Side-chain recognition between a minibinder and a plasmid stabilization protein

The starting design was a helical minibinder of 94 residues, set against the helices and an N-terminal strand of a plasmid stabilization system protein from Neorhizobium. All structures and binding effects described here were predicted by computation, not measured.

Target sequence: MKVVITDEALSDISSITKFIRKDNPPRAISFALELREACRQLGNAPGAFAALSDYPESGIRRRPYGNYVILYRIGGATVEILHIFHGAQDYESALFPKE

Starting binder sequence: MIKNLKKAIKKLKKSVKKIDSDNAWELYEDAYIYAIIFGIPDNNPDAIAALKNLRYYTKKYRAGEDPKKAEKKIKKYVKKIIKYLEKKLKKLEQ

The predicted pose of the binder on its target:
């Protein structure tokens, strides 16, 4: 299944890379490449990870990766990478803001 | 670092030769990620502009908006990113 990394997820990768680069520049490179590969692997097993328990109707699933979480959705013929957040973030508030 | 940079340049050069509806966004993803992780946009307004234009024309290409022109522009801006990556590689190999 084709994997699409959204603009938002690309921006998340950029932010994570910059954060890690402050203390460990070689790791910033290797971790960003690991994140990209983890995103691509979801195309091979898109149903392997659980949906958000508090928002099951959203169709959003989460893959833990290190201290981060890859948030994705299966849409038609593609897997869309929506965001990559730190596991300690309240990412559900970011995805489902109360208006 | 040098091995990953050489691999990134090789992949971009291969991908830019054949742009189609299946790989156009992936080419943008690769160019963006490789530029970021090797610090290409850092204090380089031309590289920042190239990434912004690449995003713009990749969206136009995928939307079917003047796809021949959009493809030509995508190639232009990817090649510019490749040039910056090659410049970085030369500096690291000195």
């Amino acid at each position: 299944m084709k994997v699409v990394i959204t603009d938002e997820a690309l921006s998340d990768i950029s932010s994570i890379t910059k954060f890690i680069r402050k203390d460990n520049p070689p790791r910033a490179i290797s971790f960003a490449l690991e994140l990209r590969e983890a995103c691509r692997q979801l195309g091979n097993a898109p149903g392997a990870f659980a949906a958000l328990s508090d928002y099951p109707e959203s169709g959003i699933r989460r893959r833990p990766y290190g201290n981060y979480v890859i948030l994705y959705r299966i849409g038609g013929a593609t897997v869309e990478i929506l965001h990559i957040f730190h596991g300690a973030q309240d990412y559900e508030s970011a995805l489902f803001p109360k208006e | 670092m040098i091995k990953n940079l050489k691999k990134a340049i090789k992949k971009l050069k291969k991908s830019v030769k054949k742009i189609d509806s299946d790989n156009a966004w992936e080419l943008y993803e690769d160019a963006y990620i490789y530029a970021i992780i090797f610090g290409i946009p850092d204090n380089n307004p031309d590289a920042i502009a190239a990434l912004k234009n690449l995003r713009y024309y990749t969206k136009k290409y995928r939307a079917g908006e003047d796809p021949k022109k959009a493809e030509k522009k995508i190639k232009k801006y990817v090649k510019k990113i490749i040039k910056y990556l090659e410049k970085k590689l030369k500096k690291l190999e000195q």

The binder's second helix supplied most of the contacts. At one end, W25 and E29 hydrogen-bonded to the strand backbone at target I5. In the middle, Y28, Y32 and I33 gathered around target L10, and at the far end I36, I37 and F38 lay near target R21 and I29. The first helix touched target L33, while the third offered R55 and K59 to target D7.

Each candidate was made by editing the parent, the best binder up to that point. Its edits were carried forward only if predicted binding improved.

The first candidate combined I33→Q and I37→Q in the second helix. I33 had rested against target L10 and R36, and I37 against target I29 and L33, with its backbone bonded to target R21. The edits greatly weakened predicted binding. No reliable placement of the binder emerged. Two polar amides probably suited this hydrophobic surface poorly, though their effects could not be separated.

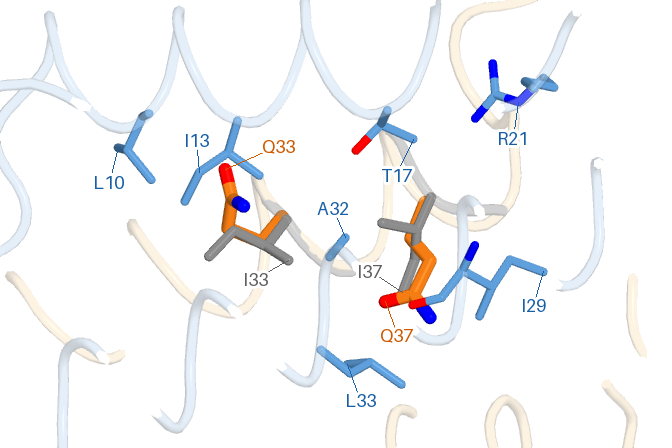
I33→Q and I37→Q overlaid on the parent's pose, with old side chains gray, new ones orange, and target residues, including L10, I29 and L33, blue. In every panel, a dashed line is a polar contact in that particular model; only those that persist from model to model count as bonds in the text.

W25→I replaced a tryptophan that lay on target V4 and hydrogen-bonded to the backbone of target I5. The result was predicted to be a looser binder than the parent. Isoleucine still touched target V4, but the hydrogen bond disappeared, as did the salt bridge from K59 to target D7. The strand probably favored a hydrogen-bond donor, which isoleucine's side chain lacks.

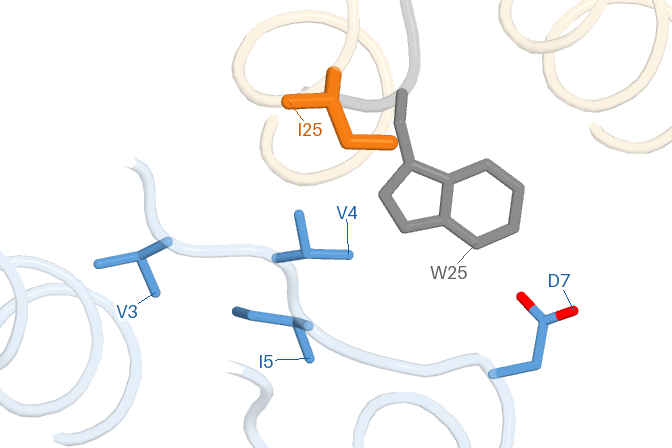
W25→I beside target V3, V4, I5 and D7.

E26→D shortened a second-helix acid that grazed target R36 and R40, while R55→G removed an arginine salt-bridged to target D7. This candidate's modelled grip was about as tight as before. D26 paired with target K2, and G55 made no lasting contact. Either the arginine's bridge mattered little or the new pairing offset its loss. Neither edit was kept.

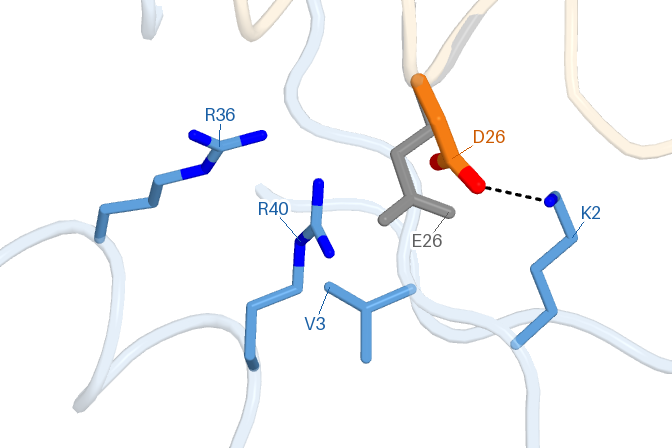
E26→D with target K2, V3, R36 and R40.

E29→Q came with I37→D. E29 had touched target I5 and L10 and bonded to the strand, while I37 had covered target I29 and L33. When both edits were introduced, the computed complex was far weaker, and the binder had no dependable pose. Placing a charge against hydrophobic side chains was a plausible cause, although the edit at 29 may have contributed.

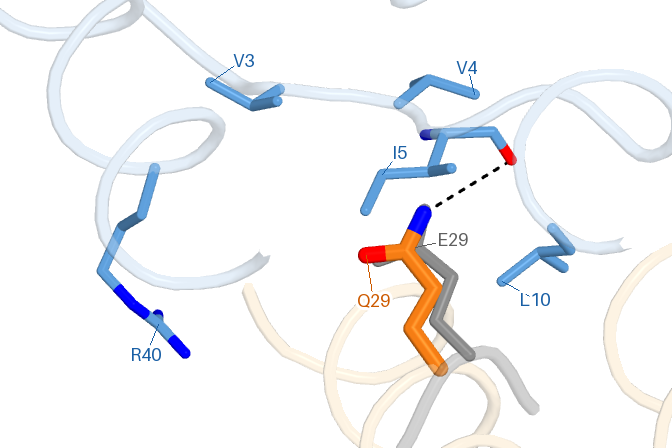
E29→Q with target V3, V4, I5, L10 and R40.

N4→L and K59→H altered the flanking helices, where N4 had touched target L33 and K59 had formed a salt bridge with target D7. The candidate's predicted affinity was higher than the parent's, and both edits were carried forward. L4 stayed on target L33, H59 hydrogen-bonded to target D7, and W25 gained contact with target T6. Leucine plausibly suited its hydrophobic neighbor better than asparagine had, but this comparison could not divide the credit.

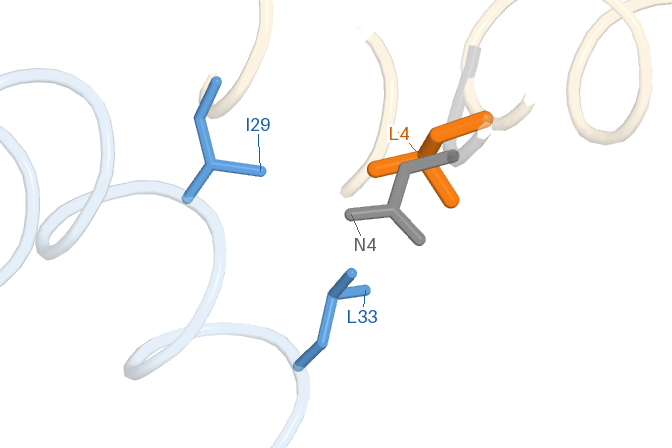
N4→L beside target I29 and L33.

I37→R put a long, charged side chain where isoleucine had met target I29 and L33. The edit sharply weakened computed binding. Arginine kept those contacts and the backbone bond to target R21, and also reached target A32. The added contact probably could not repay the cost of fitting a bulky, charged group into a nonpolar patch.

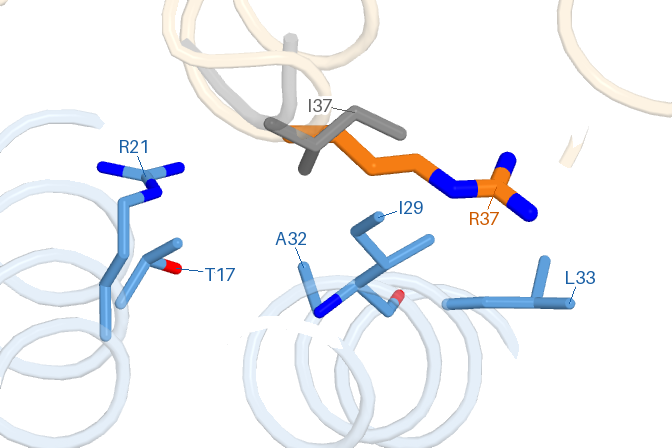
I37→R among target T17, R21, I29, A32 and L33.

H59→Y exchanged the histidine bonded to target D7 for a larger ring. The resulting binder was expected to be much looser than the parent. Tyrosine both hydrogen-bonded to target D7 and lay against it, while W25 lost its contact with target T6. These small differences did not explain so large a decline.

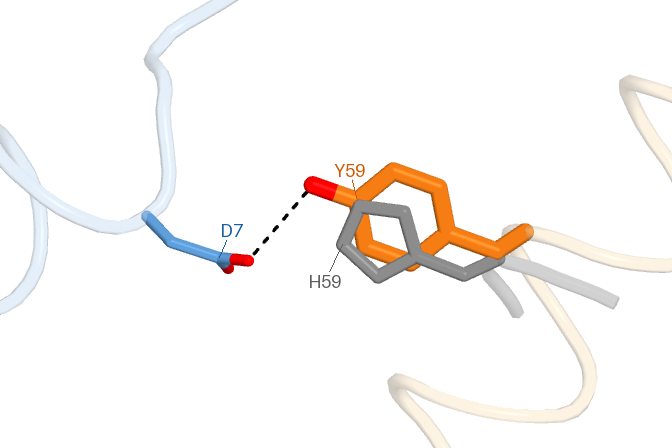
H59→Y beside target D7.

E29→I and I36→Y were tried together. E29 had bonded to the backbone of target I5, and I36 had rested on target I13 and S14. The candidate's predicted grip was far looser than before. I29 of the binder touched target I5, L10 and R36 but made no hydrogen bond, and Y36 met target S14 and K18, leaving target I13. The lost strand bond or the bulkier ring could have been responsible.

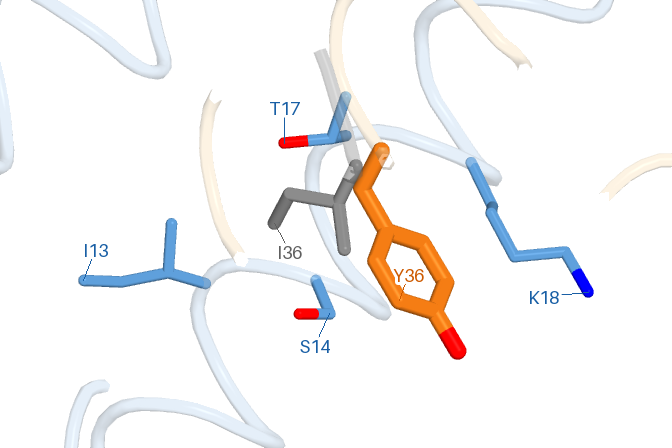
I36→Y with target I13, S14, T17 and K18.

Another candidate joined W25→I to I36→Q. In this parent, W25 touched target V4, T6 and D7 and bonded to target I5, while I36 lay on target I13 and S14. With these edits, the modelled complex was weaker. Q36 gained a hydrogen bond to target S14, but I25 only brushed target V4. The loss at the strand was a likely contributor, since W25→I had also been unfavorable alone.

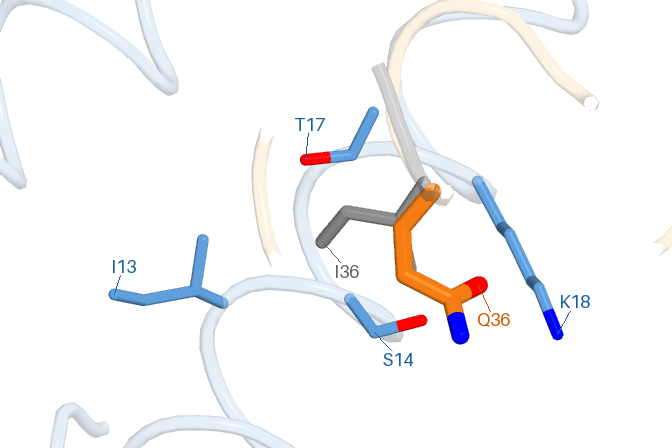
I36→Q with target I13, S14, T17 and K18.

E29→F and Y32→Q changed the glutamate bonded to target I5 and the tyrosine lying across target L10 and S14. Computed affinity fell far below the parent's. The binder shifted, with F29 against target I5, I13 and R36 and Q32 against target L10. Neither position 29 nor W25 now bonded to the strand, suggesting that the original pair had helped hold the helix in register.

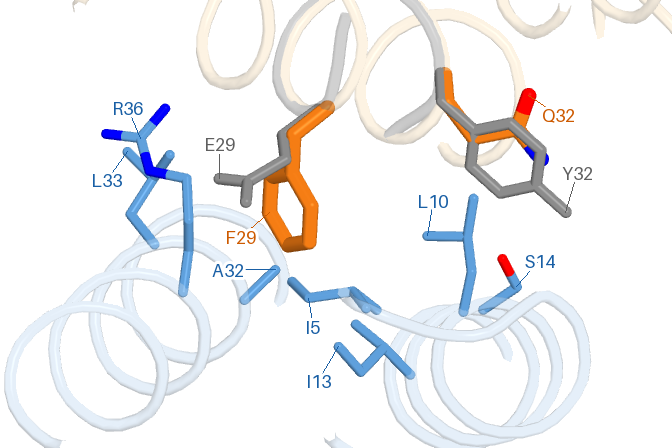
E29→F and Y32→Q near target I5, L10, I13, S14 and R36, with the parent overlaid on the candidate's pose.

W25→M and Y32→A removed two aromatic rings, the first from the target's strand and the second from target L10 and S14. Together they greatly weakened predicted binding. The binder moved, leaving M25 without a stable partner and the new alanine against target I29. Losing a hydrogen-bond donor and a broad packing surface at once probably left too little to locate the helix.

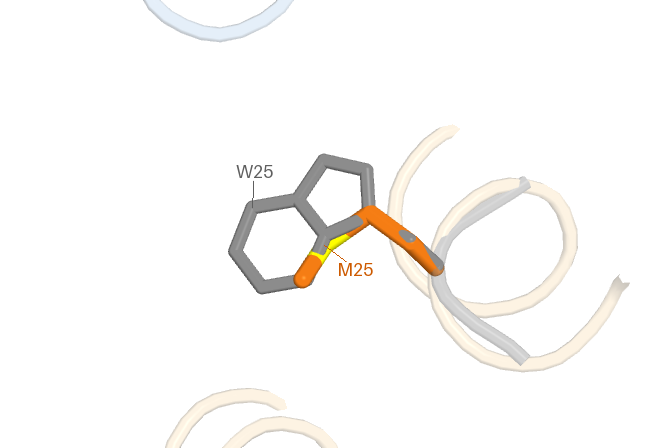
W25→M, with the parent overlaid on the candidate's pose.

I37→A trimmed the side chain that lay on target I29 and L33 to a methyl group. The result was predicted to be a tighter binder, and it became the parent. Alanine gave up both contacts but kept the backbone bond to target R21. Elsewhere, I33 reached target I13 and E29 formed a salt bridge with target R36. A smaller residue seemingly let the helix settle more favorably, a reading consistent with the poor result for arginine.

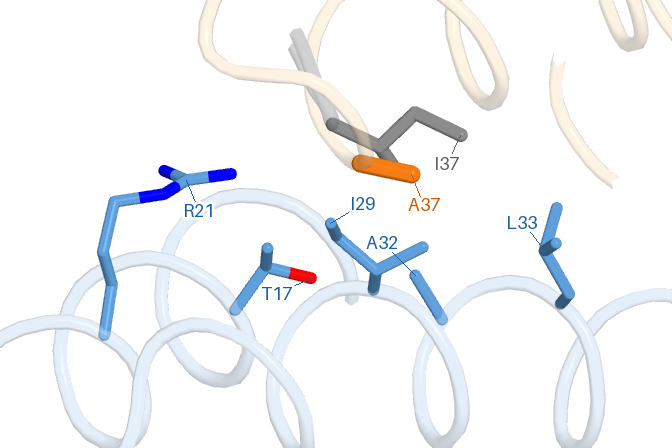
I37→A among target T17, R21, I29, A32 and L33.

W25→R replaced the ring that touched target V4 and D7 and bonded to target I5. The candidate's computed grip was neither clearly tighter nor looser, so tryptophan stayed. Arginine preserved the bond to the target backbone and added a salt bridge with target D7. Unlike isoleucine and methionine, it has a side-chain donor, which suggested that this bond mattered more than aromatic character.

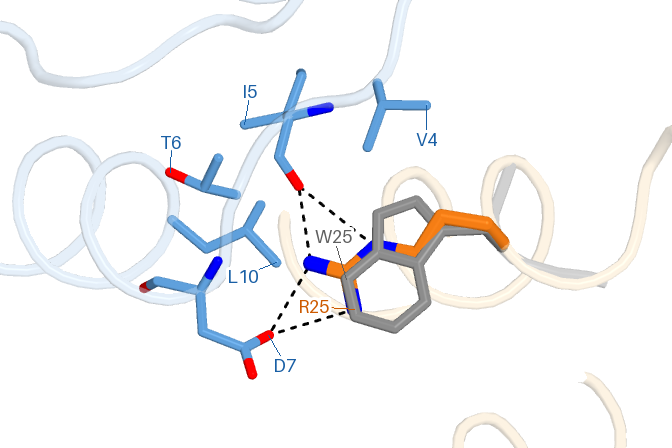
W25→R with target V4, I5, T6, D7 and L10.

Y28→E and F38→E placed two acids in the second helix. Y28 had bonded to target D7 and touched target L10, and F38 had rested on target I29. When they were introduced, the predicted complex was much weaker. E28 found no steady partner, E38 only skimmed target R21 and I29, and W25 lost its strand bond. Lost hydrophobic cover was a likely cause, perhaps compounded by repulsion from target D7.

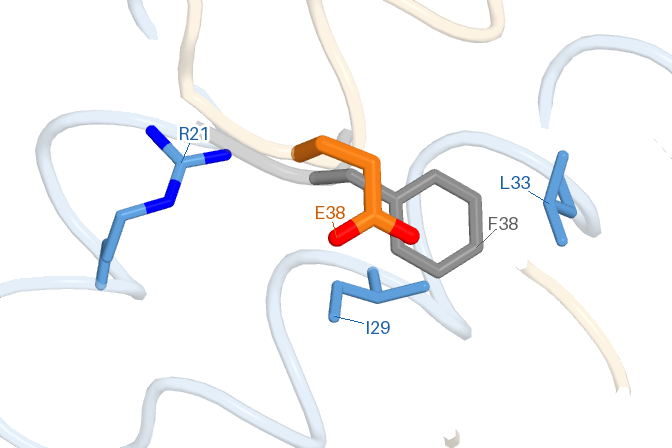
F38→E with target R21, I29 and L33.

S21→D altered a loop residue that scarcely reached target K2. Modelled affinity appeared about the same as the parent's, and the edit was not kept. Aspartate's contact with the lysine was equally marginal, so the opposite charges were probably too distant or too exposed to help.

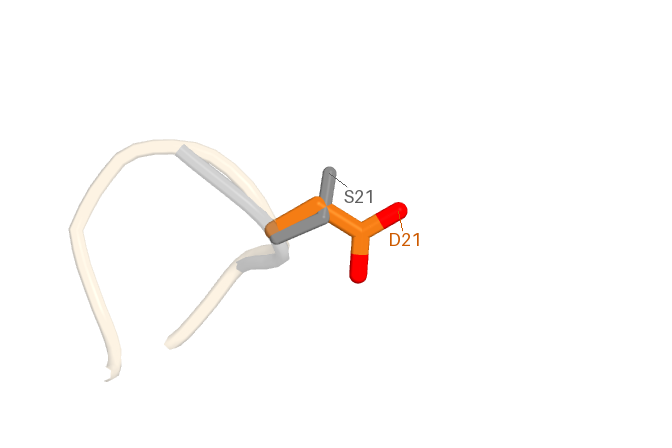
S21→D in a loop of the binder.

E26→W and D30→Q replaced two second-helix acids, salt-bridged to target R40 and R36 respectively. The edits weakened predicted binding. W26 hardly met target R40, Q30 hydrogen-bonded to target R36, and E29 lost its own bridge to that arginine. Neutral contacts seemed an incomplete substitute for charge pairing at this basic patch.

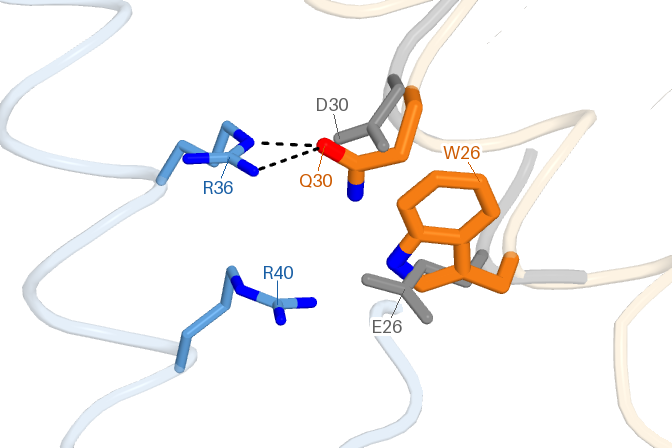
D30→Q and E26→W beside target R36 and R40.

D30→Q was also paired with Y34→S, changing the acid bridged to target R36 and a tyrosine resting on target L33. This binder was computed to be looser than the parent. Q30 lay against target R36, and S34 had no persistent contact. E26 gained a bridge to target R36 as E29 lost one. Reduced charge pairing, the missing ring or both could have accounted for the decline.

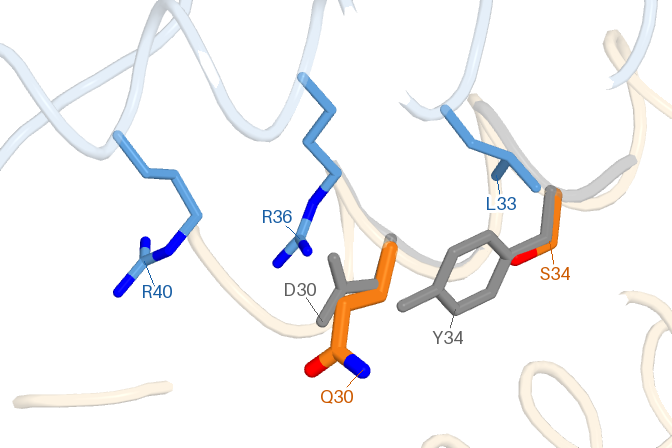
D30→Q and Y34→S with target L33, R36 and R40.

Y32→N and A37→W changed the tyrosine on target L10 and S14 and the alanine whose backbone bonded to target R21. The candidate's expected grip was far looser than before, and no trustworthy pose was found. Crowding by tryptophan would fit the apparent preference for a small residue at 37, though the loss of Y32 could also have been costly.

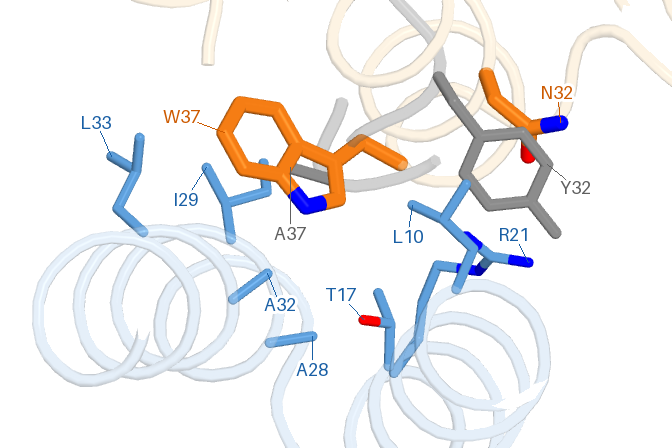
A37→W and Y32→N with target residues including L10, R21, I29 and L33.

H59→K restored the original lysine in place of the histidine hydrogen-bonded to target D7. With this edit, the predicted complex was far weaker. Lysine re-formed the salt bridge, but W25 lost its bond to target I5 and its contact with target D7, and now touched target K2. This isolated a benefit of histidine in this parent, perhaps because its compact ring engaged the aspartate without disturbing the neighboring strand contacts.

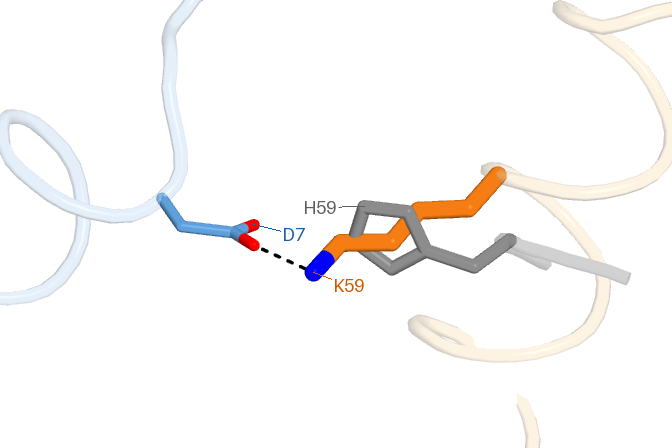
H59→K beside target D7.

The best design overall carried N4→L, I37→A and K59→H. It was predicted to bind far better than the starting design, with a confidently modelled interface.

Final binder sequence: MIKLLKKAIKKLKKSVKKIDSDNAWELYEDAYIYAIAFGIPDNNPDAIAALKNLRYYTHKYRAGEDPKKAEKKIKKYVKKIIKYLEKKLKKLEQ

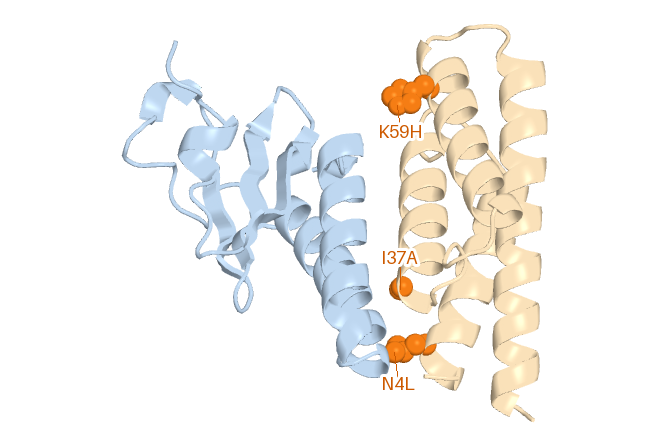
The whole final complex, with the target pale blue, the binder pale orange and the side chains that differ from the start shown as orange spheres.

The predictions favored a second helix with a hydrophobic center and polar anchors. Y28, Y32 and I33 covered target L10, I36 met target I13 and S14, and L4, Y34 and F38 lay over target L33 and I29, although these positions were only ever edited in pairs. At the strand, position 25 did best with a long hydrogen-bond donor, tryptophan or arginine, alongside E29. The acids E26, E29 and D30 matched target R36 and R40. Position 37 favored a small side chain, alanine, with its backbone bonded to target R21, and position 59 favored histidine opposite target D7.

The predictions disfavored bulk or charge at 37, polar replacements across the hydrophobic face, loss of the strand hydrogen bonds, and lysine or tyrosine at 59. Candidates that neutralized E29 or D30 also fared worse. An added contact or salt bridge was no assurance of tighter predicted binding, which seemed to depend more on how the whole helix sat against the target.